# Mutating a minibinder against a DUF2470 protein

The target is a DUF2470 domain-containing protein from Euzebya.

Target sequence: MGDGRAPAGTLPPMSDYQRAVDHMNADHADALVDIVRHVTGMHVTGVTITSMDDRGFDVEIVDDDTTGTARIPFPDGPIDPSAVRQVMVDMTRRARDEA

Starting binder: SAEAELTLSAEVPIGPGKPLRITISLEREKISRAEARPQGRFMLKILKVARRRAADADARAAVDELRRELEARQAKYPDSPLRLEVEELR

In silico complex, binder last:
């Protein structure tokens, strides 16, 4: 619980990163599965980003009869929202190149 | 608060790439045990995969230690959520 605020429901504005979250979840679910496979070694059923900030993103992971959460940091430290798309592309390429 | 959180961490090579730092945090907020159990199972699955893919005996020992610590802390704090963080090291 980083800043002591409740998630969603109590913050009127979405984070500056919310557009990137929505885009990744809507259009790039396979990339998220590949990133999670790269960092965990698990071929999972589904991955959804639940939040993002300048240092990384949180995911909900579904794998058969389990569900869990994980925090995936951006590899090179804090980024601003304008860089998120390129960083996610780079992480996906790395995951796929090393498959 | 940060000082009340318990953190378990190990560097584990997974796959052909650079080593990963796997951190499992036990958070202060409480959830029901029914919600906590699937998180524990998920974390144990992560550690099983990490052990299978570990590059050497030292990496396997680090994963085994992390698993034992996770199990001990879940027994002591069964209603605390678990959060995984994975960081690719250079």
């Amino acid at each position: 619980m980083g800043d002591g605020r409740a998630p969603a429901g109590t913050l009127p504005p979405m984070s500056d990163y919310q557009r990137a979250v929505d885009h990744m979840n809507a259009d790039h679910a396979d990339a998220l599965v590949d990133i999670v496979r790269h960092v965990t070694g698990m071929h999972v059923t589904g991955v959804t980003i639940t939040s993002m900030d300048d240092r990384g993103f949180d995911v909900e992971i579904v794998d058969d009869d389990t569900t869990g959460t994980a925090r995936i940091p951006f590899p090179d430290g804090p980024i601003d929202p304008s860089a998120v798309r390129q960083v996610m592309v780079d992480m996906t390429r790395r995951a796929r190149d090393e498959a | 608060s940060a000082e009340a959180e318990l953190t378990l961490s190990a560097e584990v090579p997974i796959g052909p790439g650079k080593p990963l730092r796997i951190t499992i945090s036990l958070e202060r907020e409480k959830i029901s045990r029914a919600e906590a159990r699937p998180q524990g199972r998920f974390m144990l699955k992560i550690l099983k995969v990490a052990r299978r893919r570990a590059a050497d005996a030292d990496a396997r020992a680090a994963v085994d230690e992390l698993r034992r610590e996770l199990e001990a802390r879940q027994a002591k704090y069964p209603d605390s959520p678990l959060r995984l963080e994975v960081e690719e090291l250079r």

All structures and outcomes here are computed predictions for the binding interface, not measurements.

## Round 1

Next to the starting design, the first reference, p.Phe42Trp/p.Arg53Lys is predicted to bind worse. In helix 2, binder Phe42 originally packs against target Met42, Ile61, Thr67 and Gly68, while binder Arg53 grazes target Gly41. The variant cannot be placed reliably on the target. Tryptophan may fit this patch poorly, but the two effects cannot be separated.

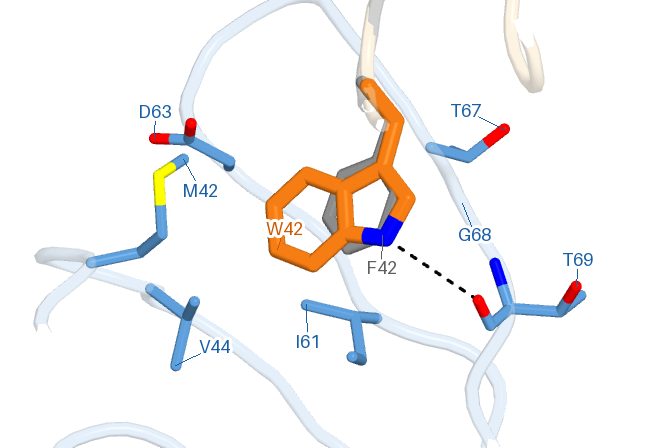
p.Phe42Trp, with the old side chain gray, the new one orange and target residues, including Met42, Ile61, Thr67 and Gly68, blue. Dashes in these pictures mark polar contacts in a single prediction; a bond that most other predictions lack is treated as absent in the text.

## Round 2

Summary for p.Gly17Asn/p.Pro38Asn: a large predicted improvement, and the new reference. Binder loop position 17 makes no lasting contact either way. In helix 2, Pro38 only brushes target Thr66 and Thr67, whereas Asn38 hydrogen-bonds to the Thr67 backbone. Binder Arg53 also gains hydrogen bonds to the backbone of target His38, Val39 and Thr40, while binder Lys45 leaves target Thr66. The added bonds plausibly help, though neither mutation is tested alone.

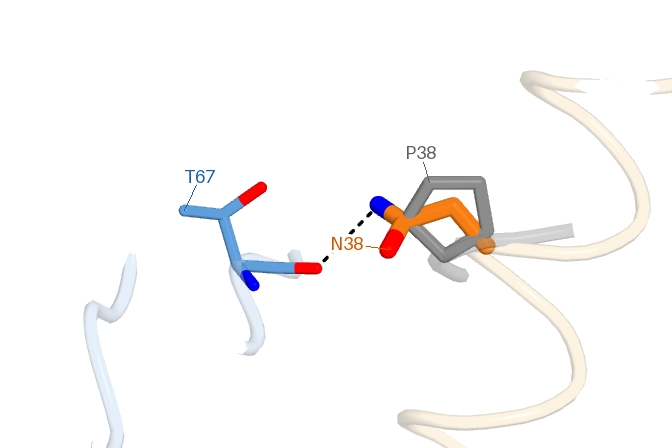
p.Pro38Asn beside target Thr67.

## Round 3

After p.Leu82Ile, the binder is predicted to bind much more loosely. Either side chain, on strand 3, only skims target Thr69. Elsewhere, binder Val49 loses target Met42, binder Arg53 loses its bond to target Thr40, and binder Arg83 nears the like-charged target Arg71. Branching closer to the backbone may shift the strand, but the local contacts offer no explanation.

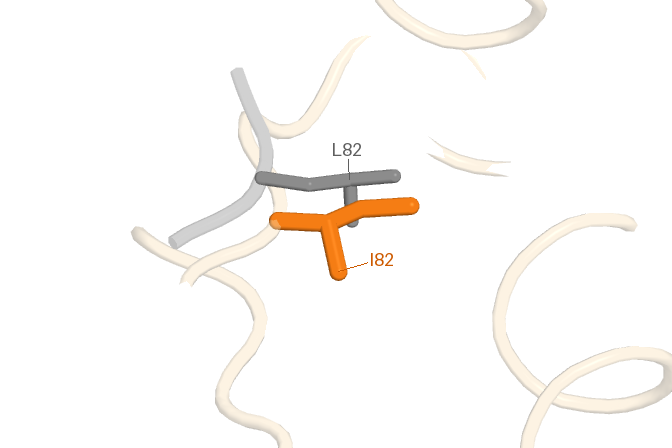
p.Leu82Ile, with no target residue near enough to draw.

## Round 4

When p.Leu20Ile/p.Arg53Leu is introduced, the modelled complex is much weaker, and the binder docks differently. Position 20, on strand 2, loses its faint contact with target Val39. Leucine at binder position 53 cannot reproduce arginine's hydrogen bonds and also leaves target Gly41. That may contribute, though the changed pose obscures the cause.

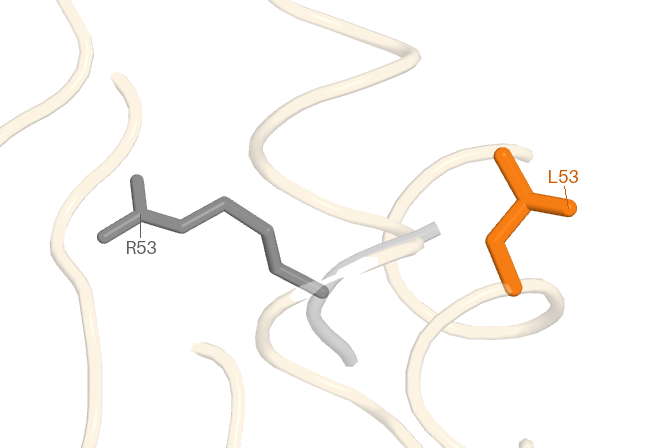
p.Arg53Leu, with the old binder overlaid on the new pose and no target residue close enough to show.

## Round 5

Computationally, p.Phe42Tyr/p.Glu85Tyr binds far less favorably than the reference, with no trustworthy pose. In the reference, binder Phe42 rests on target Ile61, Thr67 and Gly68, and Glu85, on strand 3, lies against target Arg71 and Pro73. An added hydroxyl may be hard to accommodate at 42, but either tyrosine could be responsible.

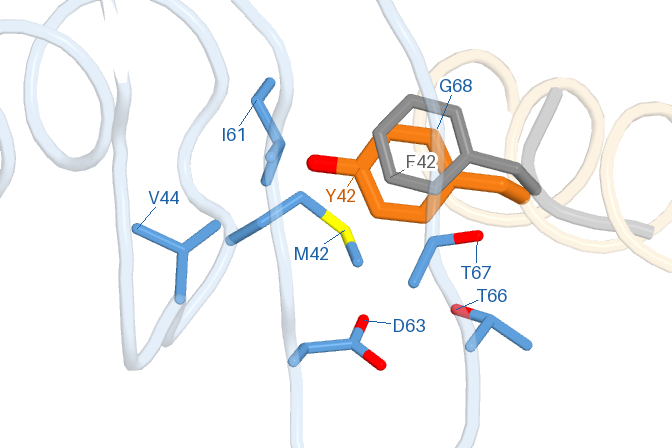
p.Phe42Tyr among target residues including Met42, Ile61, Thr67 and Gly68.

## Round 6

Next to the reference, p.Leu6Tyr/p.Ile46Leu is expected to bind worse. Binder position 6, in helix 1, has no stable target contact before or after. In helix 2, Leu46 packs against target Thr40 and Met42 just as Ile46 does. The contacts leave this loss unexplained.

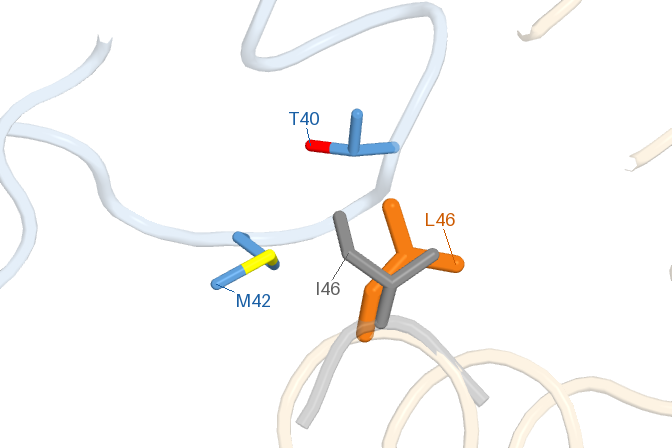
p.Ile46Leu beside target Thr40 and Met42.

## Round 7

Summary for p.Arg53Met/p.Glu88Asp: a large predicted setback, with a changed pose. Binder Met53 keeps none of arginine's contacts with target residues 38 to 41. On strand 3, Glu88 hydrogen-bonds to target His38 and forms a salt bridge with target Arg94, despite lying near target Glu98. The shorter Asp88 holds neither partner. Losing polar links at both sites may release the original arrangement.

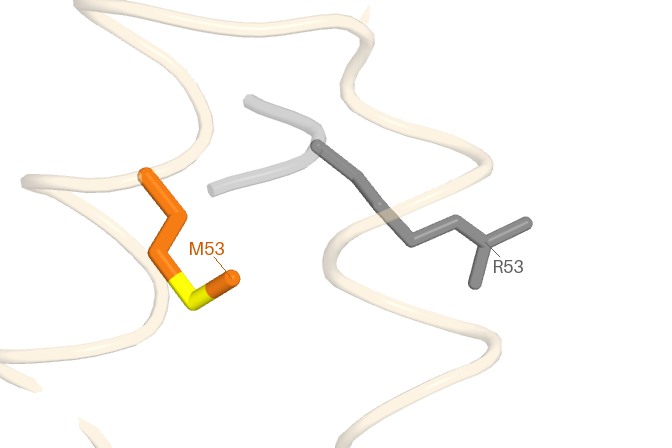
p.Arg53Met, with the old binder superposed on the new pose and no target residue within drawing range.

## Round 8

After p.Lys45His, the binder is expected to bind far more loosely, and its placement becomes uncertain. Binder Lys45, in helix 2, packs against target Met42 and forms a salt bridge with target Asp63. Histidine is shorter and mostly uncharged at neutral pH, so it probably cannot replace that pairing.

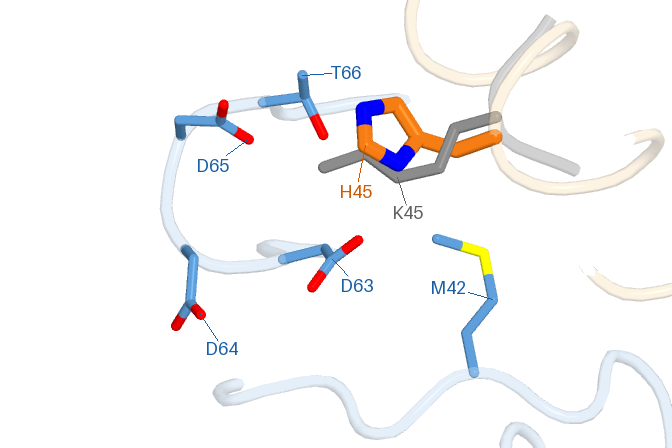
p.Lys45His near target Met42, Asp63, Asp64 and Asp65.

## Round 9

When p.Arg83Tyr/p.Leu84Pro is introduced, the predicted complex is much weaker and has no dependable pose. On the reference's strand 3, Arg83 forms a salt bridge with target Asp58, while Leu84 packs on target Ala70 and shares a backbone hydrogen bond with target Arg71. Tyrosine removes the charge, and proline lacks the amide hydrogen used in strand pairing. Either could be costly.

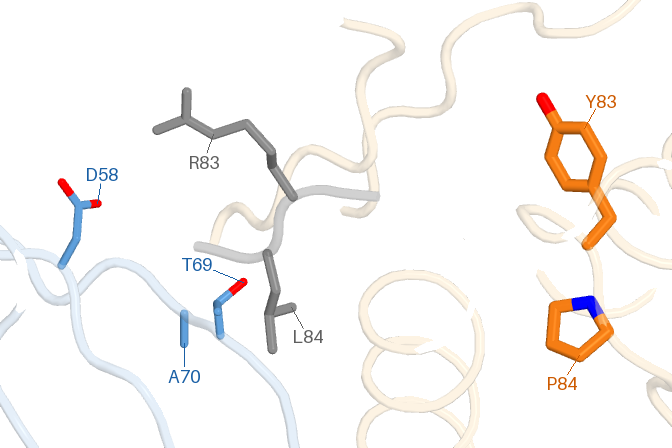
p.Arg83Tyr/p.Leu84Pro laid onto the earlier design's pose, with target Asp58, Thr69 and Ala70.

## Round 10

Computationally, p.Lys45Ser/p.Glu87Val compares very unfavorably with the reference, and no convincing pose emerges. Serine lacks the reach and charge that link binder Lys45 to target Asp63. Valine replaces a strand 3 glutamate that rests on target Pro73. The loss fits a need for lysine at 45, although Val87 may contribute.

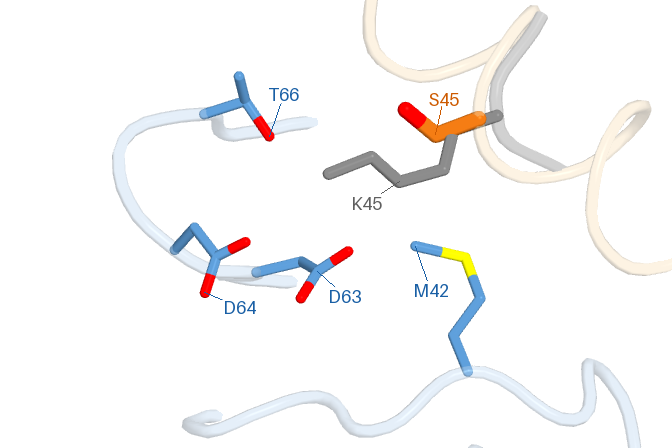
p.Lys45Ser near target Met42, Asp63, Asp64 and Thr66.

## Round 11

Next to the reference, p.Ile46Phe is predicted to bind better, and it is carried forward. Binder Phe46 packs against the same target residues as isoleucine, Thr40 and Met42, where a helix gives way to a loop. The broader ring probably covers this surface more fully.

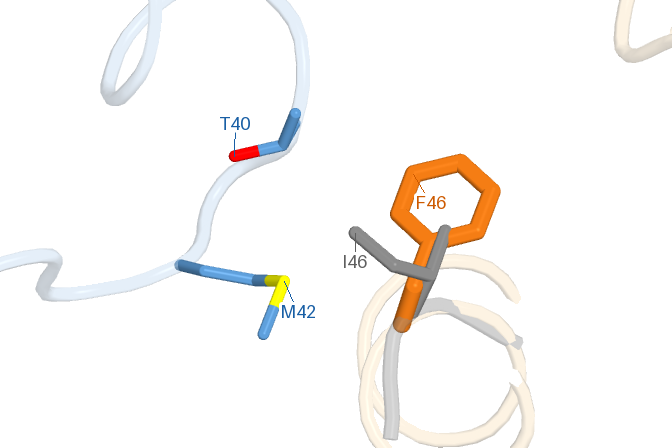
p.Ile46Phe against target Thr40 and Met42.

## Round 12

Summary for p.Phe42Met/p.Phe46Leu: a large computed setback. The binder's new Met42 keeps target Ile61, Thr66 and Gly68 but loses target Met42 and Thr67. Binder Leu46 retains target Thr40 and Met42. Binder Lys45 trades a salt bridge with target Asp65 for hydrogen bonds to Asp63 and Thr66, and binder Arg53 releases target His38 and Val39. Removing both rings may loosen the packing of helix 2.

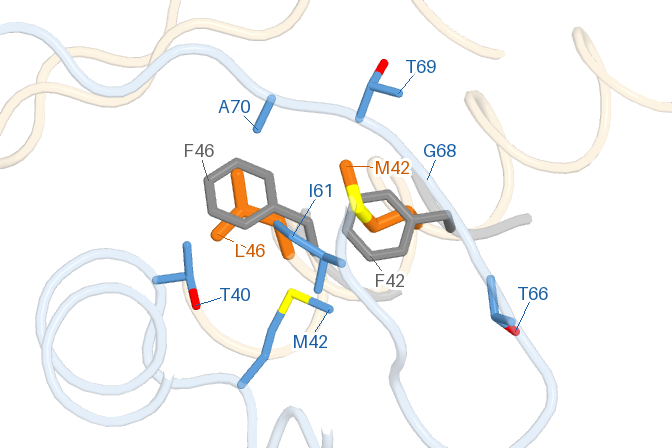
p.Phe42Met/p.Phe46Leu with target residues including Thr40, Met42, Ile61 and Gly68.

## Round 13

After p.Glu11Ile/p.Asn38Ser, the binder is predicted to bind more tightly and becomes the reference. Position 11, on strand 1, makes no persistent target contact with either residue. Binder Ser38 keeps the hydrogen bond to the backbone of target Thr67 and adds one to its side chain, which may suit a short hydroxyl. Ile11 could also contribute indirectly.

Binder Phe42 now reaches target Asp63, binder Leu82 gains a backbone hydrogen bond to target Thr69, and binder Lys45 switches from target Asp65 to Asp64. Binder Arg53 loses its bonds to target His38 and Val39, so these appear dispensable.

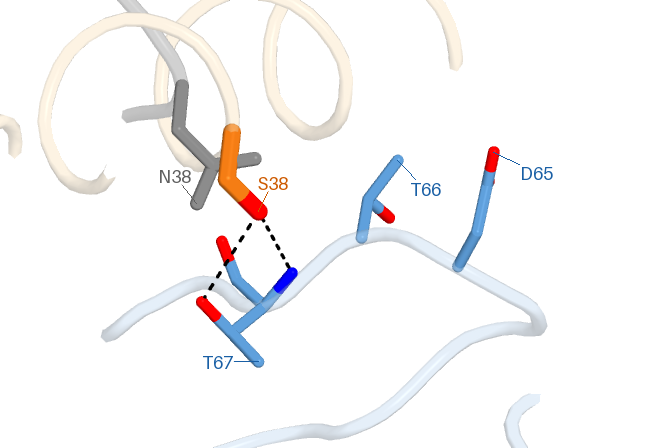
p.Asn38Ser beside target Asp65, Thr66 and Thr67.

## Round 14

When p.Lys45Val is introduced, the modelled complex is weaker. Binder Val45 packs against target Met42 but gives up salt bridges with target Asp63 and Asp64. Strand 3 gains contacts with target Pro73 and a backbone bond from Val86 to target Arg71, apparently without compensating. As with histidine and serine, the missing charge is the likely cost.

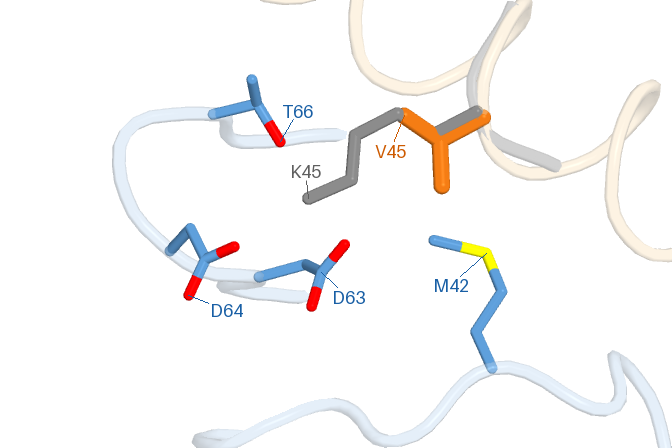
p.Lys45Val near target Met42, Asp63, Asp64 and Thr66.

## Round 15

Computationally, p.Lys18Ala/p.Val49Trp binds far less favorably than the reference and sits differently on the target. In the binder's loop, Ala18 loses lysine's salt bridge with target Glu98. In helix 2, Trp49 loses valine's packing against target Gly41 and Met42. The ring may be too bulky there, but the lost charge could also matter.

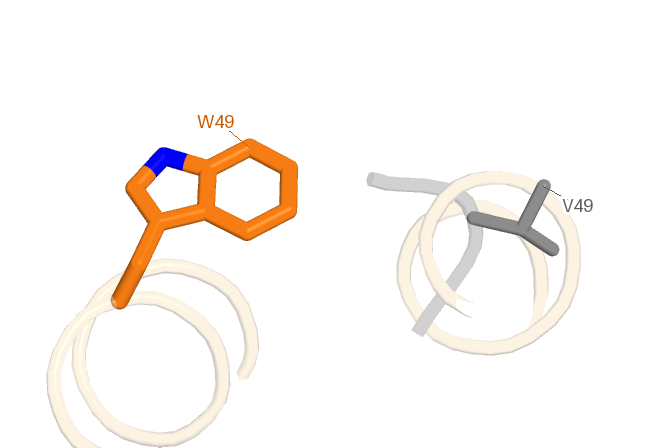
p.Val49Trp, with the old binder laid over the new pose and no target residue near enough to appear.

## Round 16

Next to the reference, p.Val49Thr/p.Leu84Tyr is expected to bind much worse. Binder Thr49 keeps target Gly41 and Met42, though with a more polar side chain. Binder Tyr84 packs against target Thr69 and Ala70 and keeps its backbone bond to target Arg71, but binder positions 82 and 84 both lose their hydrogen bonds to Thr69. Binder Glu88 also approaches the like-charged target Glu98. Frayed strand pairing is one plausible cause.

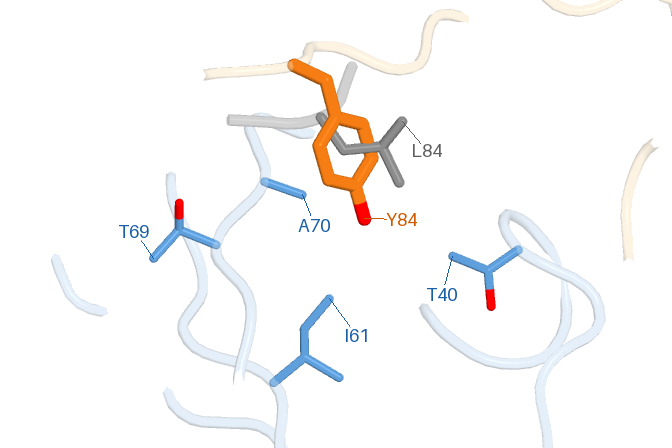
p.Leu84Tyr among target Thr40, Ile61, Thr69 and Ala70.

## Round 17

Summary for p.Val86Tyr: a predicted setback. On strand 3, binder Tyr86 keeps valine's packing against target Val39 and also reaches target Pro73. The extra contact does not explain the decline, though compact valine may simply fit better.

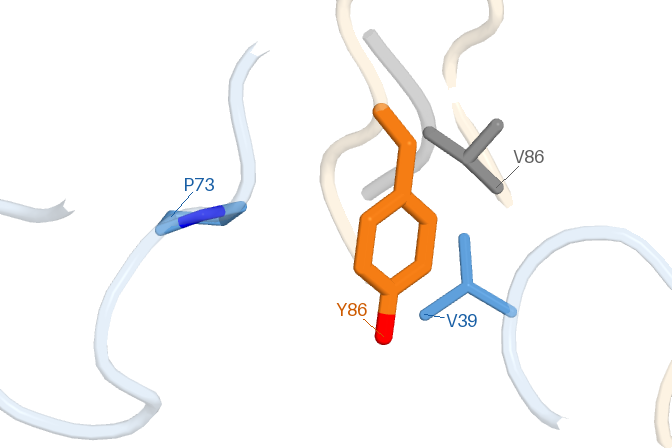
p.Val86Tyr with target Val39 and Pro73.

## The resulting design

The best design comes from round 13 and carries p.Glu11Ile/p.Gly17Asn/p.Pro38Ser/p.Ile46Phe. It is predicted to bind far better than the start, with a confidently modelled interface.

Final binder: SAEAELTLSAIVPIGPNKPLRITISLEREKISRAEARSQGRFMLKFLKVARRRAADADARAAVDELRRELEARQAKYPDSPLRLEVEELR

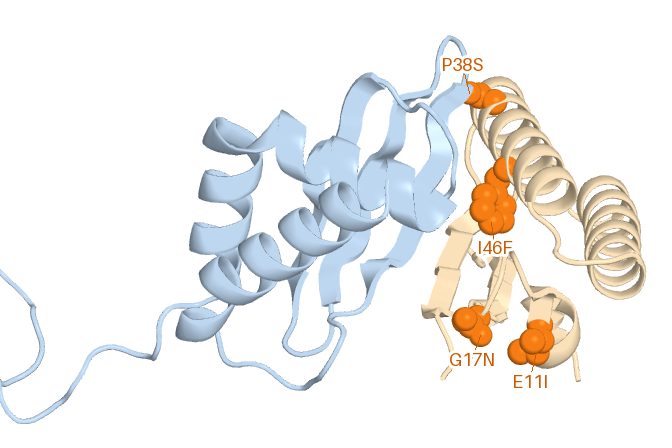
The final complex, with the target pale blue, the binder pale orange and side chains that differ from the start as orange spheres.

## What this target wants

On binder helix 2, the predictions favor nonpolar packing around target Met42: phenylalanine at 42 and 46, and compact valine at 49. They also favor a small hydrogen-bonding residue at 38, facing target Thr67, and a long, positive side chain at 45, facing target Asp63 and Asp64. Single mutations support Lys45 and Phe46, while the other preferences rest on paired changes.

On binder strand 3, they favor Leu82 and Leu84, whose backbones bond to target Thr69 and Arg71, and Val86 against target Val39. Binder Arg83 and Lys18 supply positive partners for target Asp58 and Glu98.

The models argue against removing the charge at binder position 45, or placing isoleucine at 82 or tyrosine at 86. More tentatively, they disfavor proline in the pairing strand, larger rings at 42, 49 or 84, and replacing Arg53, even though that arginine has no steady contact in the final interface.